# A nanobody on the helical face of a RelE/ParE toxin

The surface this nanobody covers is largely helical, with leucines and a phenylalanine lying among acidic side chains. It belongs to a bacterial RelE/ParE family toxin from a type II toxin-antitoxin system. Nothing here was measured: both the structures and the effects on binding are computer predictions.

Target: MRTFVVINENIQTQLDKDIKSALFDEEVRLLIAFWKTEIEEIGFDDYLISDLAQSLDDHRLSKDRQGERSITLNPKGGRLIYKYFKGKVTVKVIKISPDHNYS

Starting nanobody: QVQLQESGGGLVQAGGSLRLSCAASGRTDSIEVMAWFRQTPGKEREFVAAIFERVGSELYADSVKGRLTISRGNAKNTVSLQMNVLKPDDTAVYYCAALVLPGRTLKFYWGQGTQVTVSS

In silico complex, binder last:
């Protein structure tokens, strides 16, 4: 069963703006593309126990973001926030933030 | 623990072609992605193309669509960038990059760069 990773156009547009403003380096596109490709190739359950997930400090969020997970994109604290919908076998990217202030 | 060496840069007239090559050495068994970036003076480094080593899929920046092609080279741990229908705007230093995951440590490695100059 194939896992899909969805990055809606509004999320992608904001990332493009943040890169143009130098809040992210351009290489973050490569990291996000690799993260998406790996999840789609091996599935979410195998990704979660993978070296990639560990290297990105993938972890559950709590309180206002319960049910969501975070990965670290760079040393400056850039984050990708996502949620896994098991019934749809889908990872949905919720936000890509240039620092760990998720609002 | 990965070293990248670009080659094949030079001067070419607009509309011409050039092939860049990048050879990886060192602990190359953990390379997950090989990629090309470029940079002009005073501007940010710009993504050009990538190849995902395990699945073989490719990714391209919109600005180079249909003109530049990334591929695996003939030698092991080598990637190439075939550059066709070159424009003066393609003038830049082209950098090879590798995304490496040896165990639990994700790292990017960069080559020294090779100059491509497209004259009108």
């Amino acid at each position: 069963m194939r896992t899909f990773v969805v990055i809606n156009e509004n999320i992608q547009t904001q990332l493009d703006k943040d890169i143009k403003s130098a809040l992210f380096d351009e290489e973050v596109r490569l990291l996000i593309a690799f993260w998406k490709t790996e999840i789609e190739e091996i599935g979410f359950d195998d990704y979660l126990i993978s070296d990639l997930a560990q290297s990105l400090d993938d972890h559950r969020l709590s309180k206002d973001r319960q049910g969501e997970r975070s990965i670290t994109l760079n040393p400056k604290g850039g984050r990708l926030i996502y949620k896994y919908f098991k019934g749809k076998v889908t990872v949905k990217v919720i936000k890509i933030s240039p620092d760990h202030n998720y609002s | 623990q990965v070293q990248l060496q670009e080659s094949g840069g030079g001067l070419v007239q607009a509309g011409g072609s050039l092939r860049l090559s990048c050879a990886a050495s060192g602990r190359t068994d953990s390379i997950e992605v090989m990629a090309w970036f470029r940079q002009t003076p005073g501007k940010e480094r710009e993504f050009v193309a990538a190849i995902f080593e395990r699945v073989g899929s490719e990714l391209y920046a919109d600005s180079v669509k249909g003109r530049l092609t990334i591929s695996r080279g003939n030698a092991k741990n080598t990637v190439s960038l075939q550059m066709n229908v070159l424009k003066p705007d393609d003038t830049a230093v082209y950098y090879c990059a590798a995304l490496v995951l040896p165990g639990r440590t994700l790292k990017f490695y960069w080559g020294q760069g090779t100059q491509v100059t497209v004259s009108s």

Numbering runs sequentially along each chain rather than following an antibody scheme, and residues are the binder's unless marked as the target's. Each round modifies the best design so far, and its replacements are dropped unless described as kept.

## The CDR loops along the helices

Problem 1. If Phe52→Arg + Leu106→Tyr were the only difference from the starting design, would predicted binding remain the same?

Solution. No, it would fall sharply. In CDR2, Arg52 gives up target Ala33 and forms a salt bridge with target Glu38. In CDR3, Tyr106 adds a hydrogen bond to the backbone of target Leu73. New polar bonds evidently do not guarantee improvement.

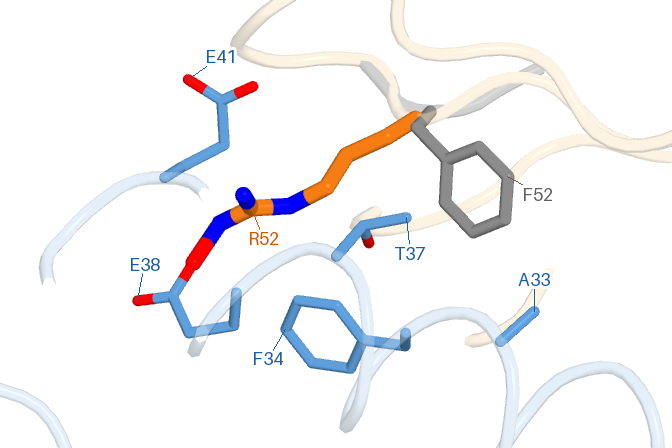
Phe52→Arg near target Phe34, Thr37 and Glu38, with the old side chain gray, the new one orange and target residues blue. The close-ups each come from a single predicted structure, whose polar contacts are dashed; the discussion ignores those that don't recur across predictions.

Problem 2. Would you expect Val100→Ala to loosen the modelled hold on the target?

Solution. No, it tightens it, and Ala100 is kept. Neither side chain steadily touches the target, but Leu106 now reaches target Leu52, suggesting that the smaller residue lets CDR3 settle differently.

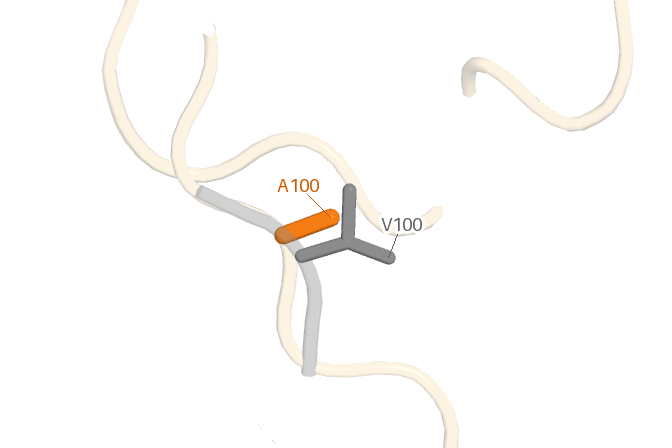
Val100→Ala, with no target residue near enough to draw.

Problem 3. Does Glu32→Asp + Leu99→Ser reduce predicted binding?

Solution. Yes, severely, leaving no reliable placement of the binder. Glu32 in CDR1 lay against target Phe34, and Leu99 in CDR3 against target Leu31 and Phe34. Shorter, polar side chains may leave that hydrophobic patch poorly covered.

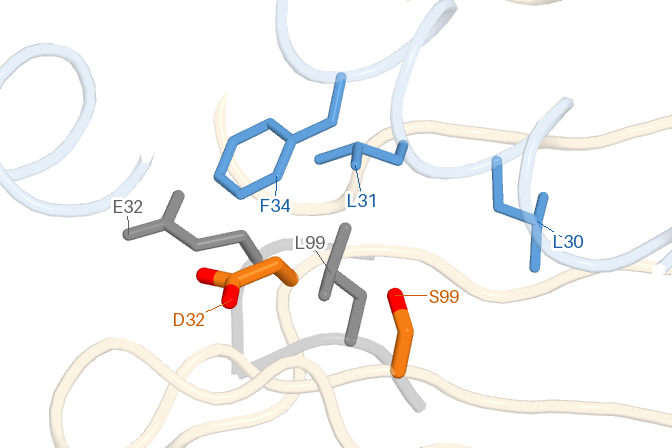
Glu32→Asp + Leu99→Ser near target Leu30, Leu31 and Phe34.

Problem 4. Say whether Glu32→Ile + Leu106→Phe raises predicted binding.

Solution. It doesn't; it lowers it greatly. Ile32 still meets target Phe34 and removes a negative charge near target Glu38. However, Phe106 retains only target Leu31 and Leu56, losing target Leu52 and Ser55, while Leu99 leaves target Phe34. Either replacement could be responsible.

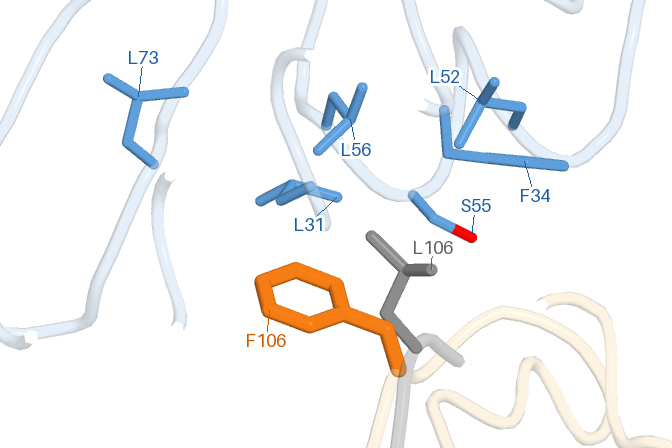
Leu106→Phe among target Leu31, Leu52, Ser55 and Leu56.

## CDR2 and its surroundings

Problem 5. With Phe52→Ser + Thr105→Ser as the only difference, would computed binding stay the same?

Solution. No, it would drop steeply. Phe52 covered target Ala33, Phe34 and Thr37, whereas serine merely grazes the threonine. Position 105 brushes target Ser55 either way, so the lost coverage is the likelier cause.

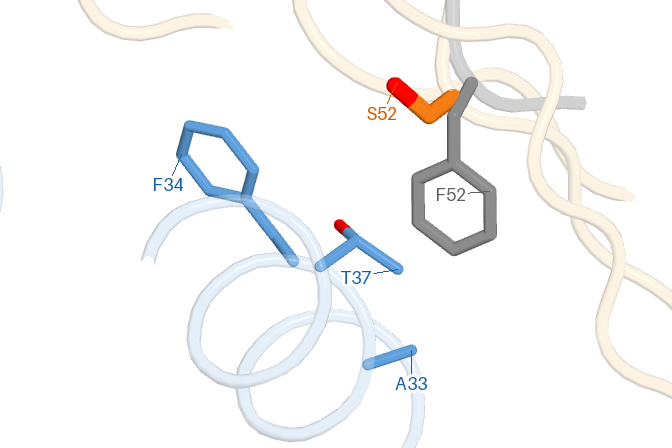
Phe52→Ser beside target Ala33, Phe34 and Thr37.

Problem 6. Would you expect Phe52→Glu to loosen the predicted hold?

Solution. No, the hold is about unchanged. Glutamate loses target Ala33 and Phe34 but rests against target Thr37 and hydrogen-bonds to it, which may compensate. A ring is not essential here.

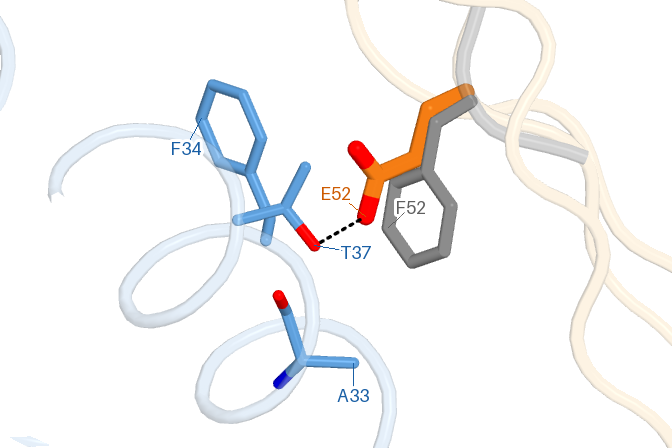
Phe52→Glu beside target Ala33, Phe34 and Thr37.

Problem 7. Does Ala35→Trp + Arg54→Lys reduce modelled binding?

Solution. Yes, it does. Lys54 preserves the salt bridge to target Glu38. Trp35, at the end of CDR1, touches target Leu30 as alanine did, but Val33 loses that leucine. Crowding by the large ring is plausible, though not isolated.

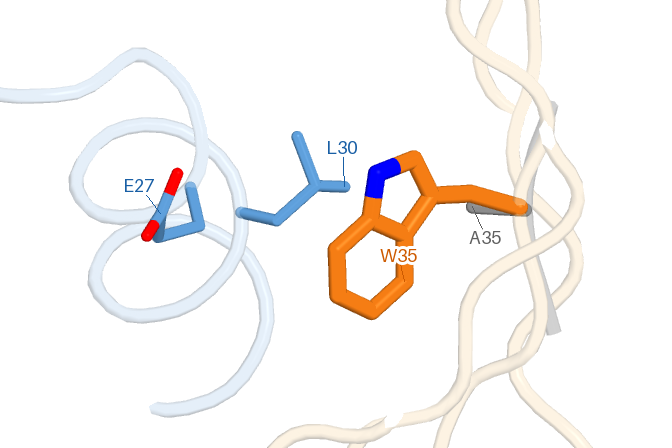
Ala35→Trp near target Glu27 and Leu30.

Problem 8. Say whether Phe52→Lys + Leu106→Gln raises predicted binding.

Solution. It doesn't; it lowers it. Lys52 leaves target Ala33, hydrogen-bonds to target Thr37 and forms salt bridges with target Glu38 and Glu41. Gln106 bonds to the backbone of target Thr72 but loses target Leu52, Ser55 and Leu56. The exposed polar bonds, competing with water, may not repay the lost contact.

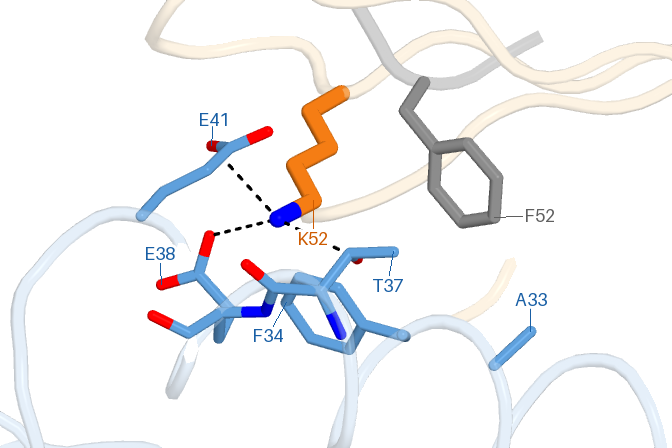
Phe52→Lys near target Thr37, Glu38 and Glu41.

## CDR3 and the neighbouring loops

Problem 9. If Leu106→Tyr were the only difference, would predicted binding remain the same?

Solution. Yes, roughly. Tyrosine loses target Leu52, and Arg104 loses its salt bridge to target Asp51, but hydrogen bonds to the backbone of target Thr72 and Leu73 may offset this. That points to Arg52 as the trouble in round 1, although that design lacked Ala100.

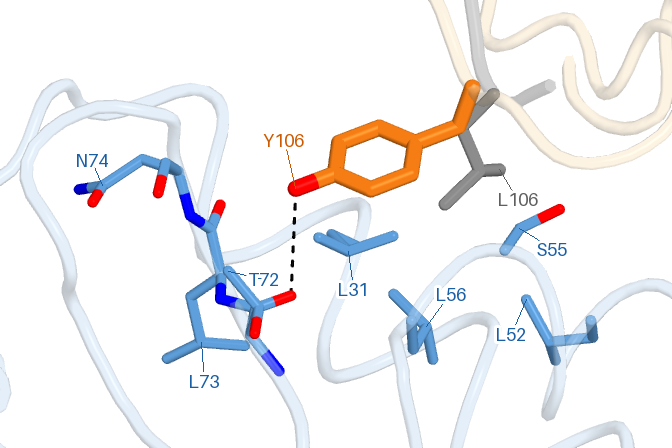
Leu106→Tyr near target Leu31, Leu56, Thr72 and Leu73.

Problem 10. Would you expect Glu32→Lys + Arg104→Ala to loosen the modelled hold?

Solution. No, it tightens it, and both are kept. Lys32 still touches target Phe34 and ends the like-charge pairing with target Glu38. Ala104 stays against target Asp51 and Gln54, without arginine's salt bridge and hydrogen bond. Relieved repulsion could explain the gain, but the two effects are not separated.

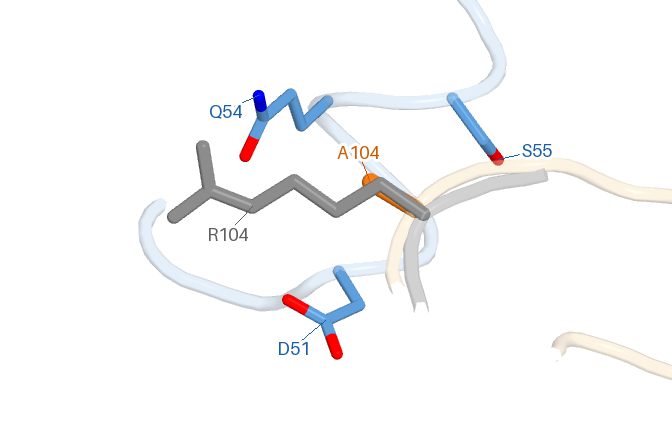
Arg104→Ala beside target Asp51, Gln54 and Ser55.

Problem 11. Does Glu53→Leu reduce predicted binding?

Solution. No, binding holds. This CDR2 position makes no lasting target contact with either residue, which probably explains its tolerance.

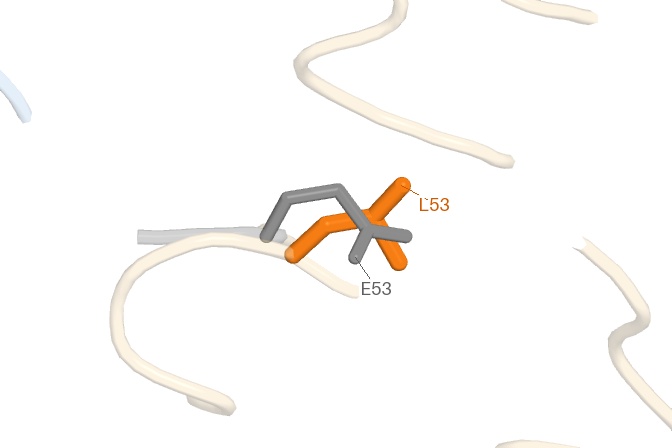
Glu53→Leu, with no target residue near enough to draw.

Problem 12. Say whether Lys32→Glu + Gly103→Asn raises computed binding.

Solution. It doesn't; it lowers it. Glu32 still meets target Phe34, while Asn103 loses glycine's faint contact with target Asp51. Arg54 also lies less closely against target Glu38. Returning a negative charge to this acidic surface is a plausible cause.

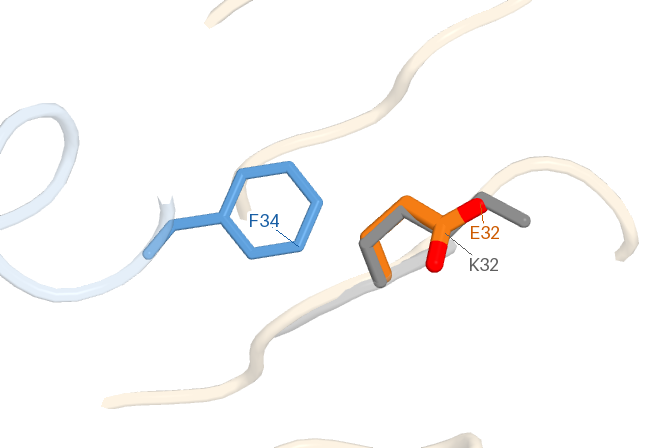
Lys32→Glu beside target Phe34.

Problem 13. With Gly103→Asn + Thr105→Ile as the only difference, would predicted binding stay the same?

Solution. Yes, more or less. Asn103 makes no steady contact, and Ile105 only skims target Ser55, as threonine did. Tolerance of Asn103 here strengthens the suspicion that Glu32 caused the previous loss.

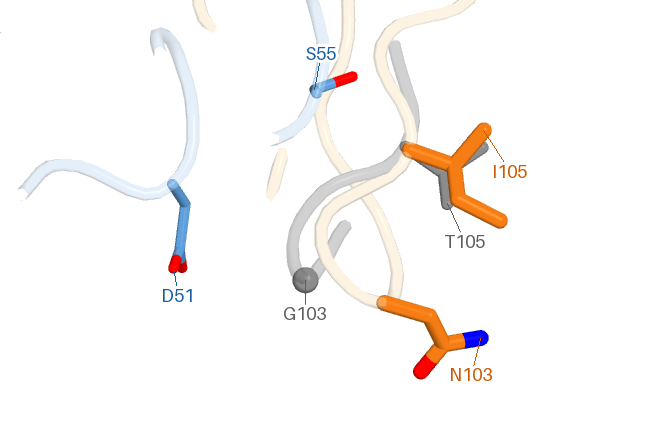
Gly103→Asn + Thr105→Ile near target Asp51 and Ser55.

Problem 14. Would you expect Thr105→Ile + Lys107→Arg to loosen the predicted hold?

Solution. No, it hardly changes. Position 105 again just brushes target Ser55, and position 107 keeps its positive charge without engaging the target.

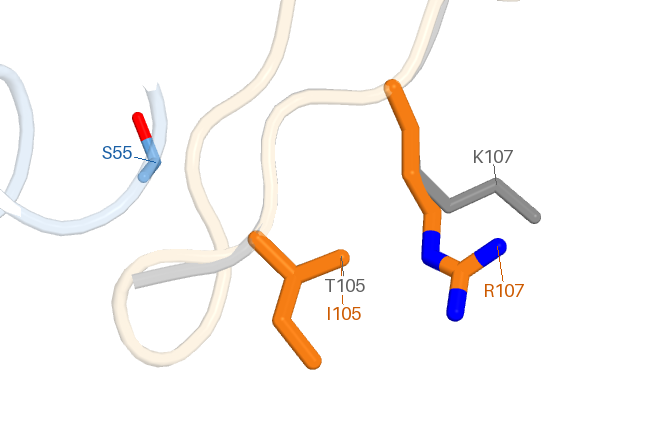
Thr105→Ile + Lys107→Arg near target Ser55.

Problem 15. Does Gly103→Leu + Phe108→Tyr reduce modelled binding?

Solution. No, binding holds. Leu103 finds no steady partner. Tyr108 stays against target Glu27 and hydrogen-bonds to its backbone but loses target Leu30, which Leu99 picks up. The exchange appears roughly even.

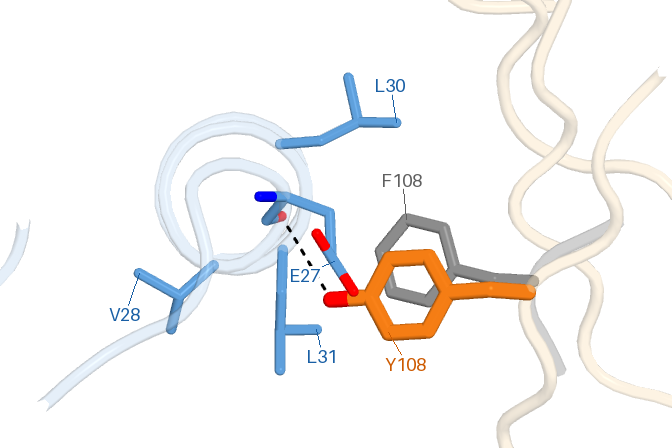
Phe108→Tyr near target Glu27, Leu30 and Leu31.

Problem 16. Say whether Pro102→Tyr + Gly103→Asn raises predicted binding.

Solution. It does, and both are kept. Neither new residue steadily touches the target, while Phe108 takes over contact with target Leu31 from Leu99. Replacing proline and glycine may reshape the loop, but the contacts do not clearly explain the gain.

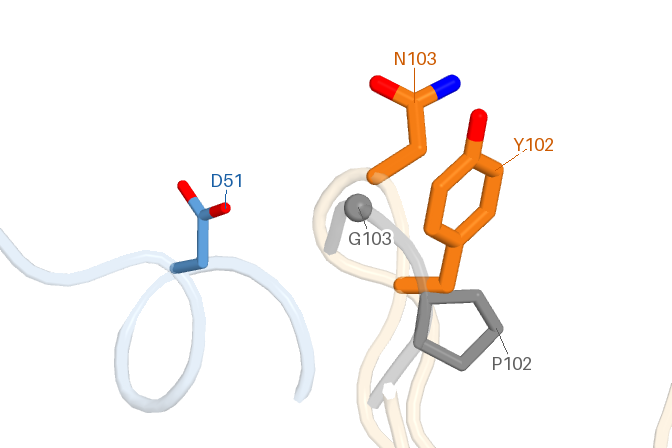
Pro102→Tyr + Gly103→Asn near target Asp51.

Problem 17. If Phe52→Ile + Leu106→Val were the only difference, would predicted binding remain the same?

Solution. Yes, approximately. Ile52 keeps target Ala33 and Thr37 but loses target Phe34, and Val106 retains only target Leu31. Ala35 and framework Phe47 gain contact with target Leu30, perhaps compensating for the smaller side chains.

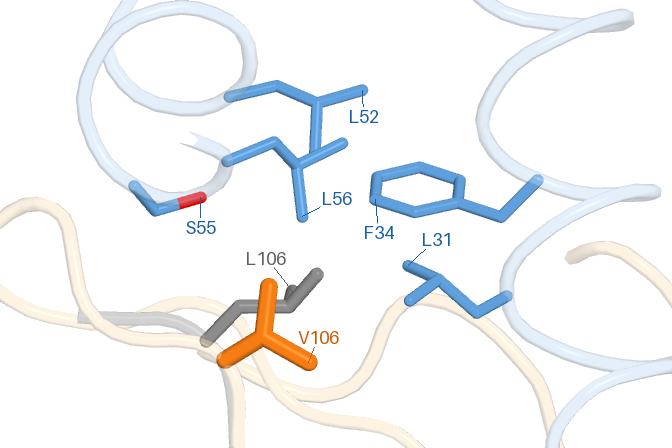
Leu106→Val near target Leu31, Leu52 and Leu56.

Problem 18. Would you expect Leu99→Phe + Leu101→Ile to loosen the modelled hold?

Solution. Yes, it loosens. Ile101 keeps leucine's contacts with target Asp51 and Leu52. Phe99 shifts from target Phe34 to target Leu30 and Leu31, and Leu106 loses the latter. The bulkier ring may disturb a close fit, though Ile101 could contribute.

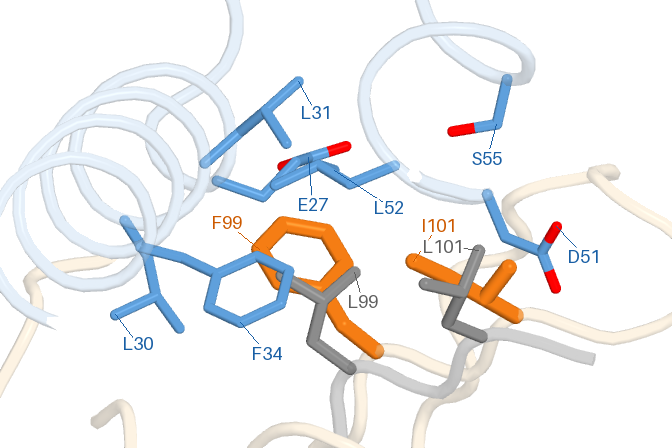
Leu99→Phe + Leu101→Ile near target Leu30, Leu31, Phe34, Asp51 and Leu52.

## The whole interface

The best design comes from round 16 and carries Glu32→Lys + Val100→Ala + Pro102→Tyr + Gly103→Asn + Arg104→Ala. It is predicted to bind far better than the starting nanobody, with a confidently modelled interface.

Final nanobody: QVQLQESGGGLVQAGGSLRLSCAASGRTDSIKVMAWFRQTPGKEREFVAAIFERVGSELYADSVKGRLTISRGNAKNTVSLQMNVLKPDDTAVYYCAALALYNATLKFYWGQGTQVTVSS

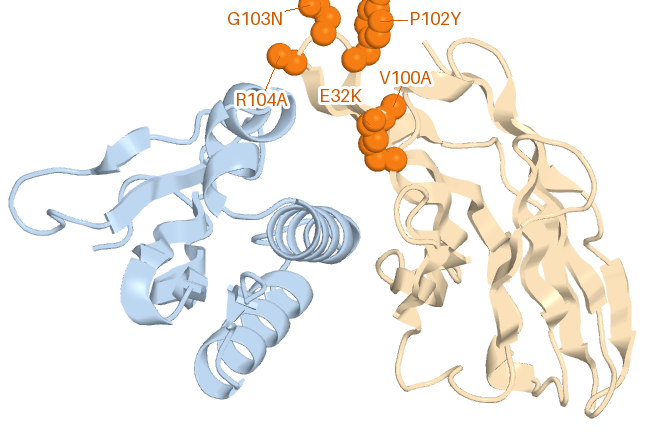
The final complex, with the target pale blue, the binder pale orange and side chains that differ from the start as orange spheres.

The predictions favor hydrophobic cover for target Leu30, Leu31 and Phe34, supplied by Val33, Leu99, Leu106, Phe108 and framework Phe37. Leu101 and Leu106 extend that cover to target Leu52, while framework Phe47 and Trp110 meet target Glu26 and Glu27, respectively. Position 52 works with Phe, Glu or Ile, all of which rest against target Thr37. Position 106 accepts Leu, Tyr or, alongside Ile52, Val.

Near the acidic target residues, the favored design has Lys32 and retains Arg54 for its salt bridge to target Glu38, while alanine suffices at 104. Within CDR3, the predictions also favor Ala100 and the Tyr102 and Asn103 pair, probably through loop shape.

The choices to treat warily were all tested in pairs: Arg, Lys or Ser at 52, acidic residues or Ile at 32, Trp at 35, Ser or Phe at 99, and Phe or Gln at 106. Above all, the predictions discourage giving up close nonpolar contact merely to collect more salt bridges.